# A helical minibinder for a carboxypeptidase regulatory-like domain

The binder covered a patch of strands and loops on a bacterial carboxypeptidase regulatory-like domain-containing protein, where charged and nonpolar side chains lay close together. All structures and binding effects described here were predicted by computer, and none was measured in a laboratory.

Target sequence: MRIFSLLVVLLLASFGCDSGPKLYDISGKVSFDGVPVAKGDITLRPEKTSTAPQGAMIKDGSFQMKANEGKYKVEIISTRLVPGKKGPMGEDAIEEFIPEKYNTKTTLSAEVKTTGKNELLFELTSKK

Starting binder: DEEEEFKEIMEEFEEEFEEMEKKKERFEKKGKLKKKWEEAYKQFKDLYEEVIEMWKKGYPIFRLKRKKERFINALRKFLENN

Modelled complex:
């Protein structure tokens, strides 16, 4: 099991200037089939590999975060209870319900600008 | 920093797994609980690997913490009730 810890250390060597680029405020809204996403996660994954992914929790259809300027691919997820199902330890079962085209195979993008407001809107749908 | 937080997440998974392993014989003595233990063990392995994959994909650390907290809370209640 400690082999995995060594892998983590190797992956992290590429980050780290304290005097790094300025962070800009970002706010936004997320809905799914017209309904605000009550609880979820949004991740902004840089198209350039020189900066780390940034993210925030979505609450009541809104999120706020900070990120460097630039272009990003956007990944959005949310979960819900699966009525009447339990996991092996007796816990409530949950499922991810946001389609893969908005996360693992995302077609969403955003740009964080140095001027003006960075206000994003994601109106997601279950339709193909 | 997120590197140190990830290391702590994985250490907590390993510590809880060790506690689970120490109680394995108790579950084997209780027959029907052995199957529940085996199912919980599989869930642990699946989540452990999932958290590692999320880290490799660069997901923010708070998502990994959520996975860890949900599992560990469920595991602790399971062990307390059995």
């Amino acid at each position: 099991m400690r082999i995995f810890s060594l892998l983590v250390v190797l992956l992290l060597a590429s980050f780290g200037c304290d005097s790094g680029p300025k962070l800009y405020d970002i706010s936004g809204k997320v809905s799914f089939d017209g309904v605000p996403v009550a609880k979820g996660d949004i991740t902004l994954r840089p198209e350039k590999t020189s900066t780390a992914p940034q993210g925030a929790m979505i609450k009541d259809g809104s999120f706020q975060m900070k990120a460097n300027e630039g272009k990003y691919k956007v990944e959005i997820i949310s979960t819900r209870l699966v009525p009447g199902k339990k996991g092996p330890m007796g816990e409530d079962a949950i499922e991810e319900f946001i389609p893969e085209k908005y996360n693992t195979k995302t077609t969403l993008s955003a740009e964080v600008k140095t001027t003006g407001k960075n206000e994003l809107l994601f109106e997601l749908t279950s339709k193909k | 920093d997120e590197e140190e937080e990830f290391k702590e997440i994985m250490e907590e998974f390993e510590e809880e797994f060790e506690e689970m392993e120490k109680k394995k014989e108790r579950f084997e003595k209780k027959g029907k609980l052995k199957k529940k233990w085996e199912e919980a063990y599989k869930q642990f392995k699946d989540l452990y690997e999932e958290v590692i994959e999320m880290w490799k994909k660069g997901y923010p650390i708070f998502r990994l913490k959520r996975k860890k907290e949900r599992f560990i809370n469920a595991l602790r209640k399971f062990l307390e009730n059995n």

The binder had 82 residues in three helices. Its third helix lay against target D41, M57, M89 and I94, while the preceding loop reached target T43 and E75. Each candidate introduced substitutions into the best design so far and was compared with it. Residues belong to the binder unless marked as the target's.

1. With E to N at position 3 and F to Y at position 78, computed binding went down. No reliable bound arrangement emerged to explain why. E3 had lacked a lasting contact, whereas F78, in the third helix, had rested on target M89.

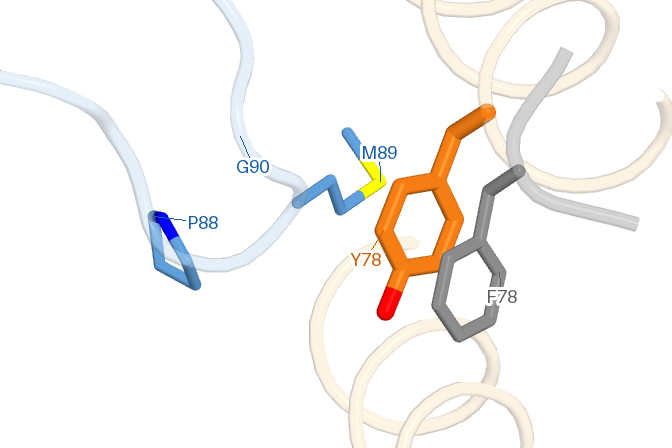
F to Y at position 78 near target P88, M89 and G90, with the old side chain gray, the new one orange and target residues blue. Only one of the repeated predictions is pictured each time, with dashes for its possible hydrogen bonds; the discussion ignores those that don't recur across predictions.

2. Q to H at position 43 with F to N at position 71 was computed to be favorable, and both were kept. In the second helix, H43 settled against target P88 and M89, which glutamine had only grazed, while N71 largely gave up phenylalanine's contact with target M89. R70 also gained a hydrogen bond to the backbone of target D92. Histidine's flat ring may have suited this loop, though neither substitution was tested alone.

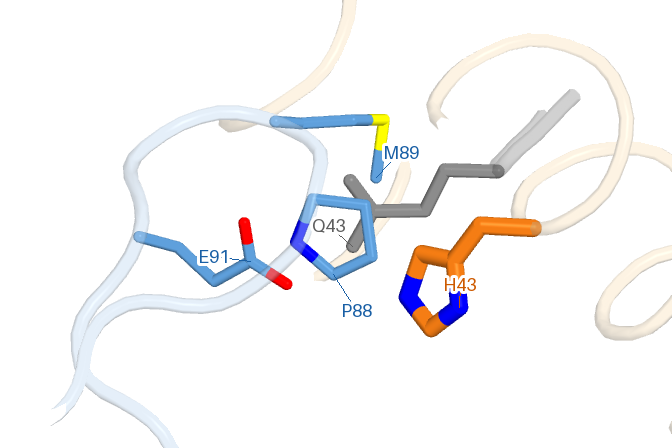
Q to H at position 43 beside target P88, M89 and E91.

3. Computed binding held steady with L to W at position 47 and F to Y at position 78, so neither was kept. The larger W47, in the second helix, reached target M89 and E91, and Y78 stayed on target M89, but A74 lost that methionine. Tyrosine was evidently tolerable at 78 in this setting.

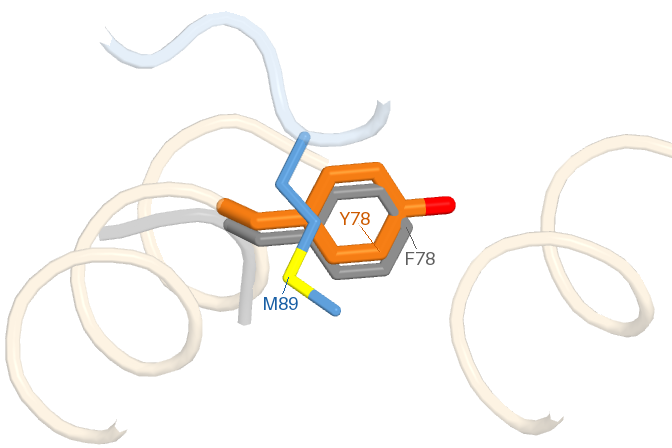
F to Y at position 78 beside target M89, with the old binder laid onto the new pose.

4. Substituting L to F at position 47 and L to I at position 75 lowered computed binding. L47 had brushed target M89 and L75 had pressed against it. The candidate's placement was too uncertain to show what either new side chain did.

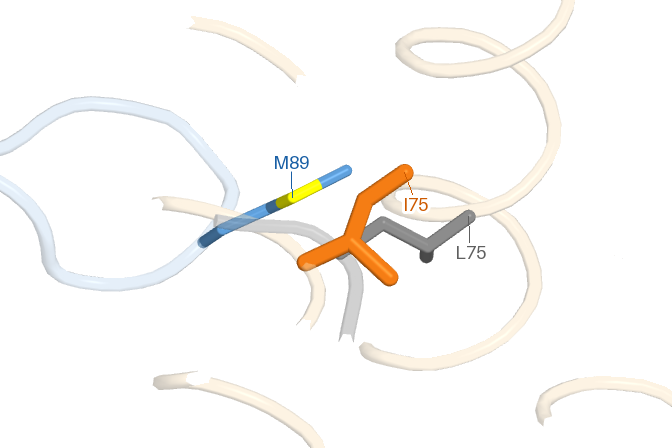
L to I at position 75 near target M89.

5. Computed binding went up with K to R at position 57 and I to V at position 72, and both were carried forward. R57, ending the second helix, retained a backbone hydrogen bond to target R45 but brought its positive charge near that arginine. Position 72 had no lasting contact either way, and R63 lost a salt bridge to target D41. These contacts did not explain the gain.

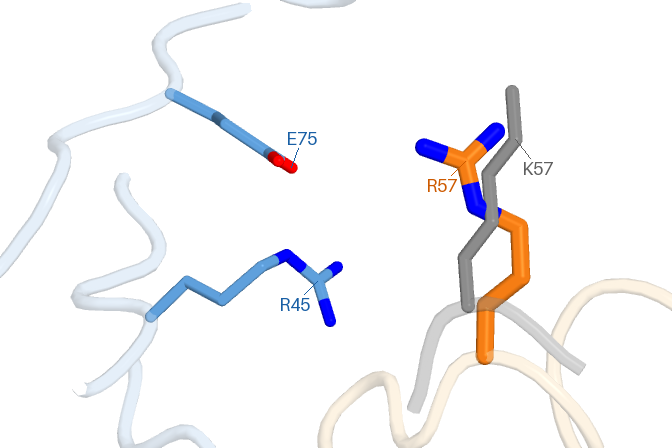
K to R at position 57 beside target R45 and E75.

6. F to S at position 62 with A to W at position 74 was computed to be strongly unfavorable, and no dependable complex was predicted. Both sat in the third helix, where F62 had covered target G55, A56 and M57, and A74 had fitted against target M89 and E91. Losing the ring, crowding the loop, or both could have been responsible.

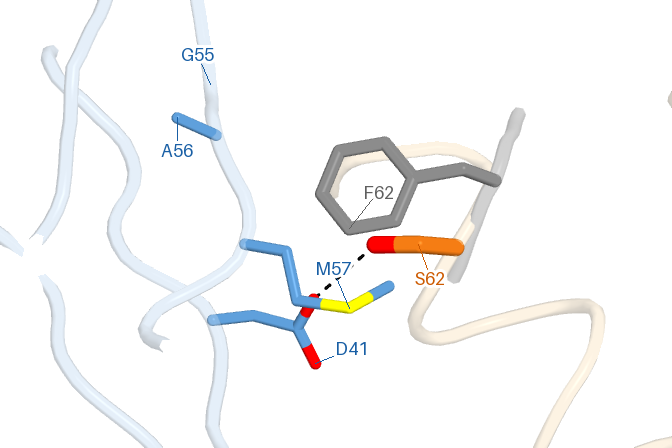
F to S at position 62 near target D41, G55, A56 and M57.

7. The pair M to E at position 10 and Y to R at position 59 raised computed binding and became part of the best design so far. Position 10 made no lasting target contact. In the binder's loop, tyrosine's hydrogen bond to target E75 gave way to a salt bridge, and R59 also hydrogen-bonded to target N103. Together with a new hydrogen bond from H43 to target E91, this plausibly outweighed the nearby like charge of target R45.

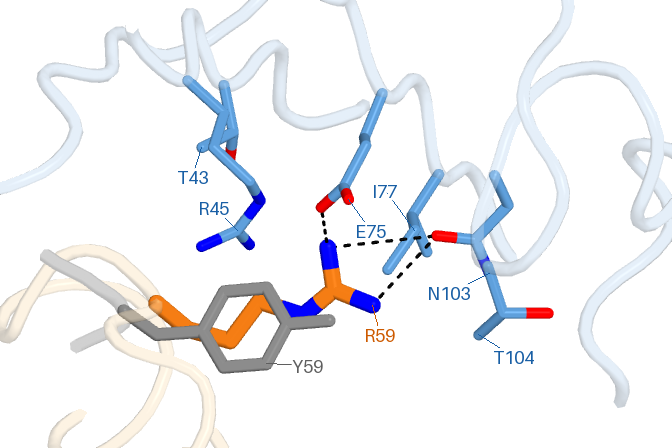
Y to R at position 59 among target T43, R45, E75 and N103.

8. Computed binding fell with G to Q at position 58 and N to E at position 71. Q58 gained contact with target P53, and E71 still only skimmed target M89. However, R57 no longer lay against target R45, R59 lost its bond to target N103, and R63 left target I77. Replacing a flexible glycine may have disturbed the binder's loop.

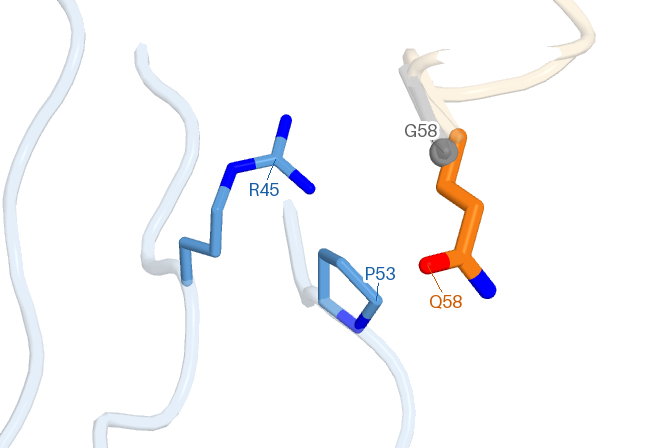
G to Q at position 58 beside target R45 and P53.

9. On its own, R to M at position 63 was computed to be favorable and was retained. In the preceding model, this third-helix arginine had touched target I77 and was again salt-bridged to target D41. Methionine simply lay against target D41. Nearby, R57 gained target T104, P60 shifted from target G55 to Q54, and F62 lost target D41 and M57. A neutral side chain may have fitted better between R59 and R66, both already positive.

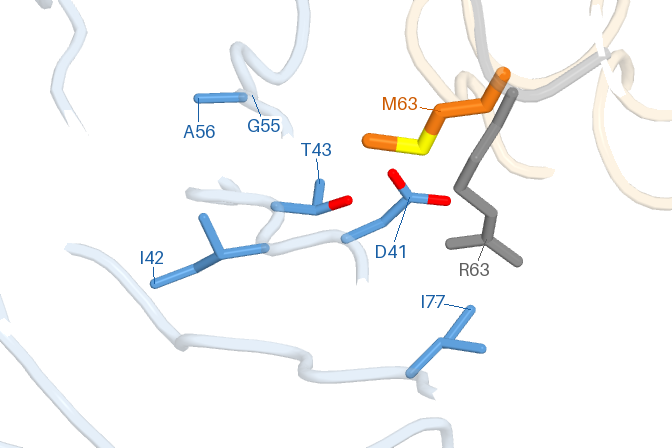
R to M at position 63 near target D41, T43 and I77.

10. With F to L at position 44 and R to K at position 66, computed binding dropped sharply. K66 preserved the salt bridge to target D41, but L44, in the second helix, lost phenylalanine's contact with target M89. H43 also lost its hydrogen bond to target E91. The missing ring seemed the likelier cause, since aromatic faces pair well with methionine.

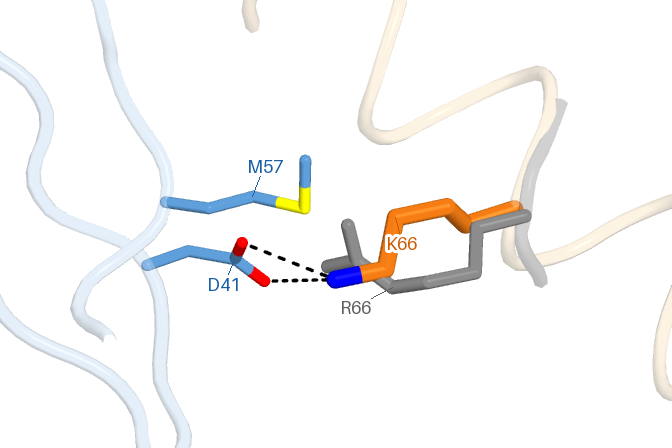
R to K at position 66 beside target D41 and M57.

11. M to I at position 20 and K to A at position 68 left computed binding essentially unchanged and were set aside. Neither position held a lasting target contact, before or after.

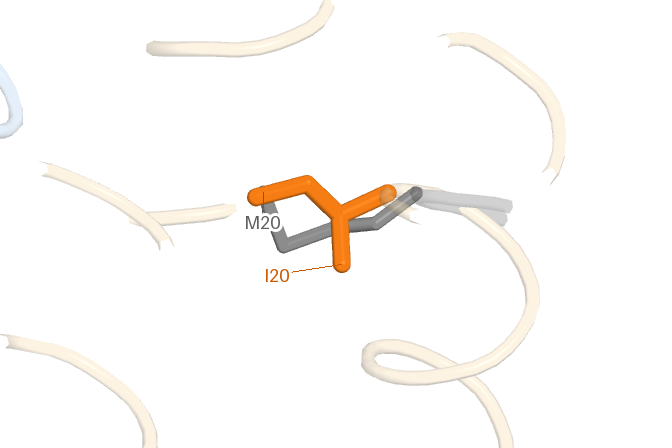
M to I at position 20, with no target residue close enough to draw.

12. L to E at position 47 with L to F at position 75 was computed to be unfavorable. F75 still met target M89, but E47 lost leucine's light contact with it, and H43 left it too. E50 also came near the like charge of target E96. Poorer enclosure of the methionine and some repulsion may both have contributed.

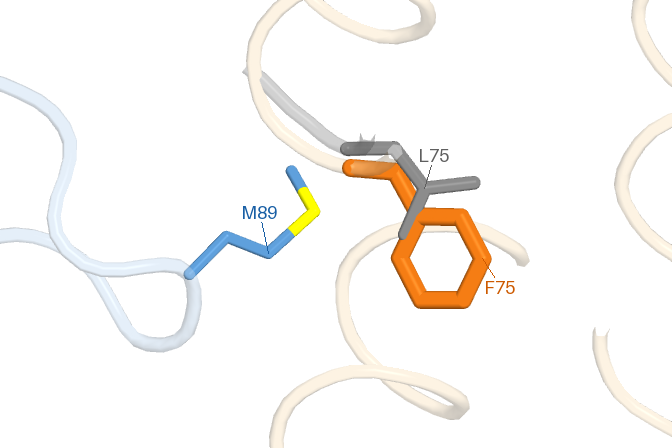
L to F at position 75 beside target M89.

13. Computed binding scarcely moved with K to R at position 23 and K to E at position 56, and neither was adopted. Both positions lacked lasting target contacts, consistent with the tolerance of a charge reversal at 56.

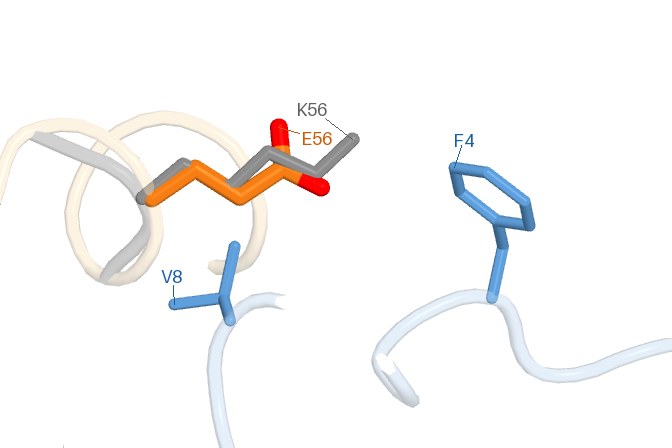
K to E at position 56 with target F4 and V8, the old binder laid onto the new pose.

14. R to K at position 66 with L to A at position 75 was computed to be neutral and was not kept. K66 maintained the bridge to target D41 and touched target M57, while A75 nearly lost target M89. Lysine's acceptability here strengthened the suspicion that losing F44 had hurt candidate 10.

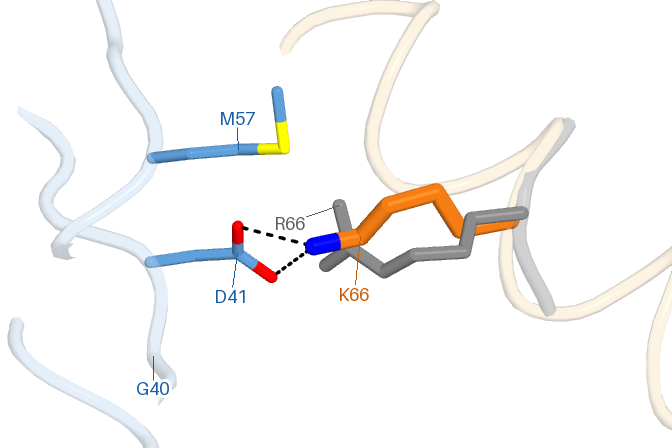
R to K at position 66 near target G40, D41 and M57.

15. After D to N at position 1 and R to D at position 59, computed binding stayed about level, and the best design so far stood. Position 1 had no lasting contact. D59 gave up arginine's bonds to target T43, E75 and N103 but formed a salt bridge with target R45. The target apparently offered a partner for either charge.

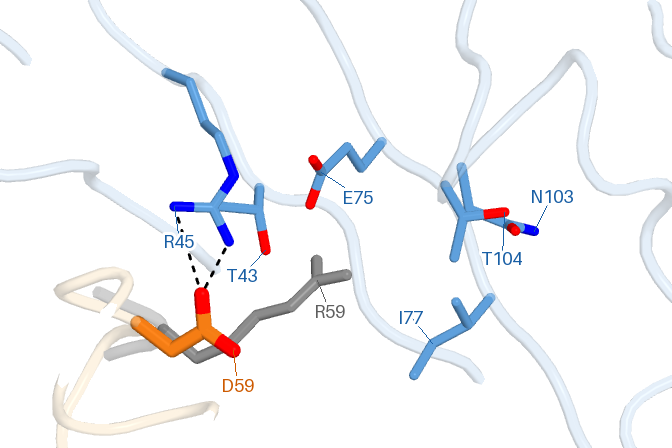
R to D at position 59 among target T43, R45, E75 and N103.

16. Computed binding went down steeply with A to Q at position 40 and M to A at position 63. Q40, in the second helix, gained a hydrogen bond to the backbone of target P88 and contact with target M89, but F44 lost that methionine and H43 lost its bond to target E91. A63 hardly reached target D41. Displacement at the loop or a gap at 63 could explain the loss.

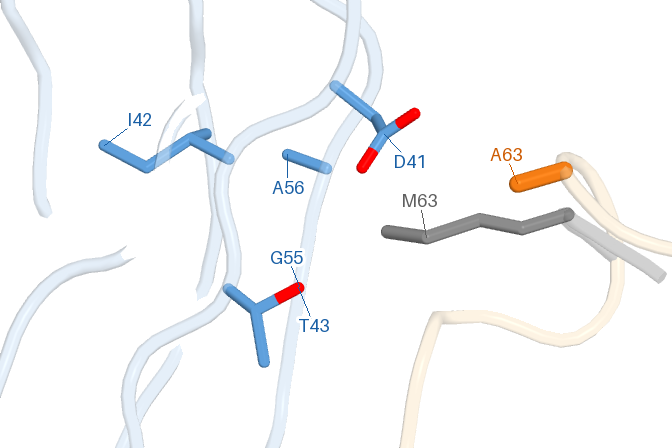
M to A at position 63 near target D41, T43 and G55.

17. R to I at position 59 with R to H at position 66 was computed to be highly unfavorable. I59 only grazed target T43 and R45, and H66 lay on target M57 without bridging to target D41. Unlike candidates 10, 14 and 15, this one left both positions without salt bridges, a probable reason for the drop.

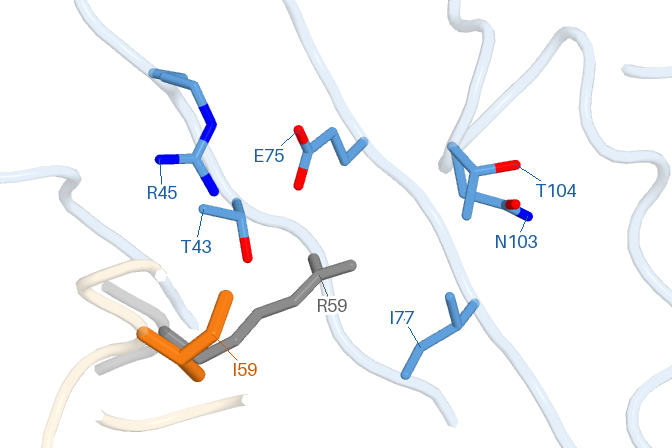
R to I at position 59 among target T43, R45, E75 and N103.

18. R to E at position 26 made no appreciable difference to computed binding and was not retained. Neither side chain at this first-helix site engaged the target steadily.

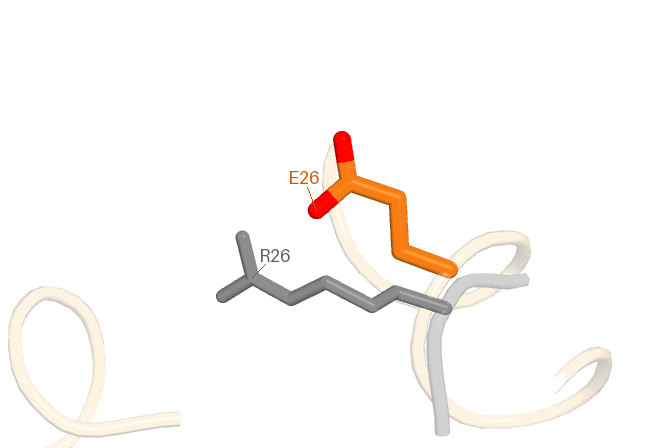
R to E at position 26, with no target residue close enough to draw.

Candidate 9 was the best design overall, with computed binding far above that of the starting binder and a confidently predicted interface. It had acquired E10, H43, R57, R59, M63, N71 and V72.

Final binder: DEEEEFKEIEEEFEEEFEEMEKKKERFEKKGKLKKKWEEAYKHFKDLYEEVIEMWKRGRPIFMLKRKKERNVNALRKFLENN

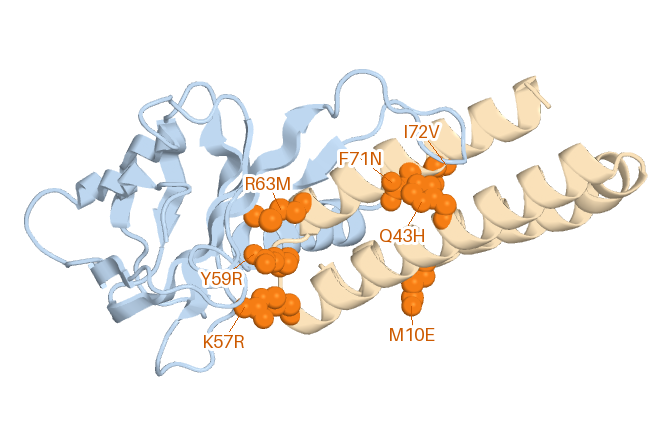
The final complex, with the target pale blue, the binder pale orange and side chains differing from the start as orange spheres.

At the target's loop, the predictions favored rings around M89: H43, which also bonded to target E91, F44 and F78. A74, L75 and R70 completed this region, although alanine was tolerated at 75. Across the strands, they favored aromatic F62 over target G55 and A56, methionine rather than arginine at 63, and arginine or lysine at 66 for target D41. Beside target R45 and E75, they favored R57 and a side chain at 59 able to form a salt bridge, with either charge serving.

Most of these preferences came from paired substitutions, so individual roles remained inferences. The combinations to avoid, by prediction, were those that shrank F44, F62 or M63, enlarged A40, G58 or A74, or removed the charges at both 59 and 66.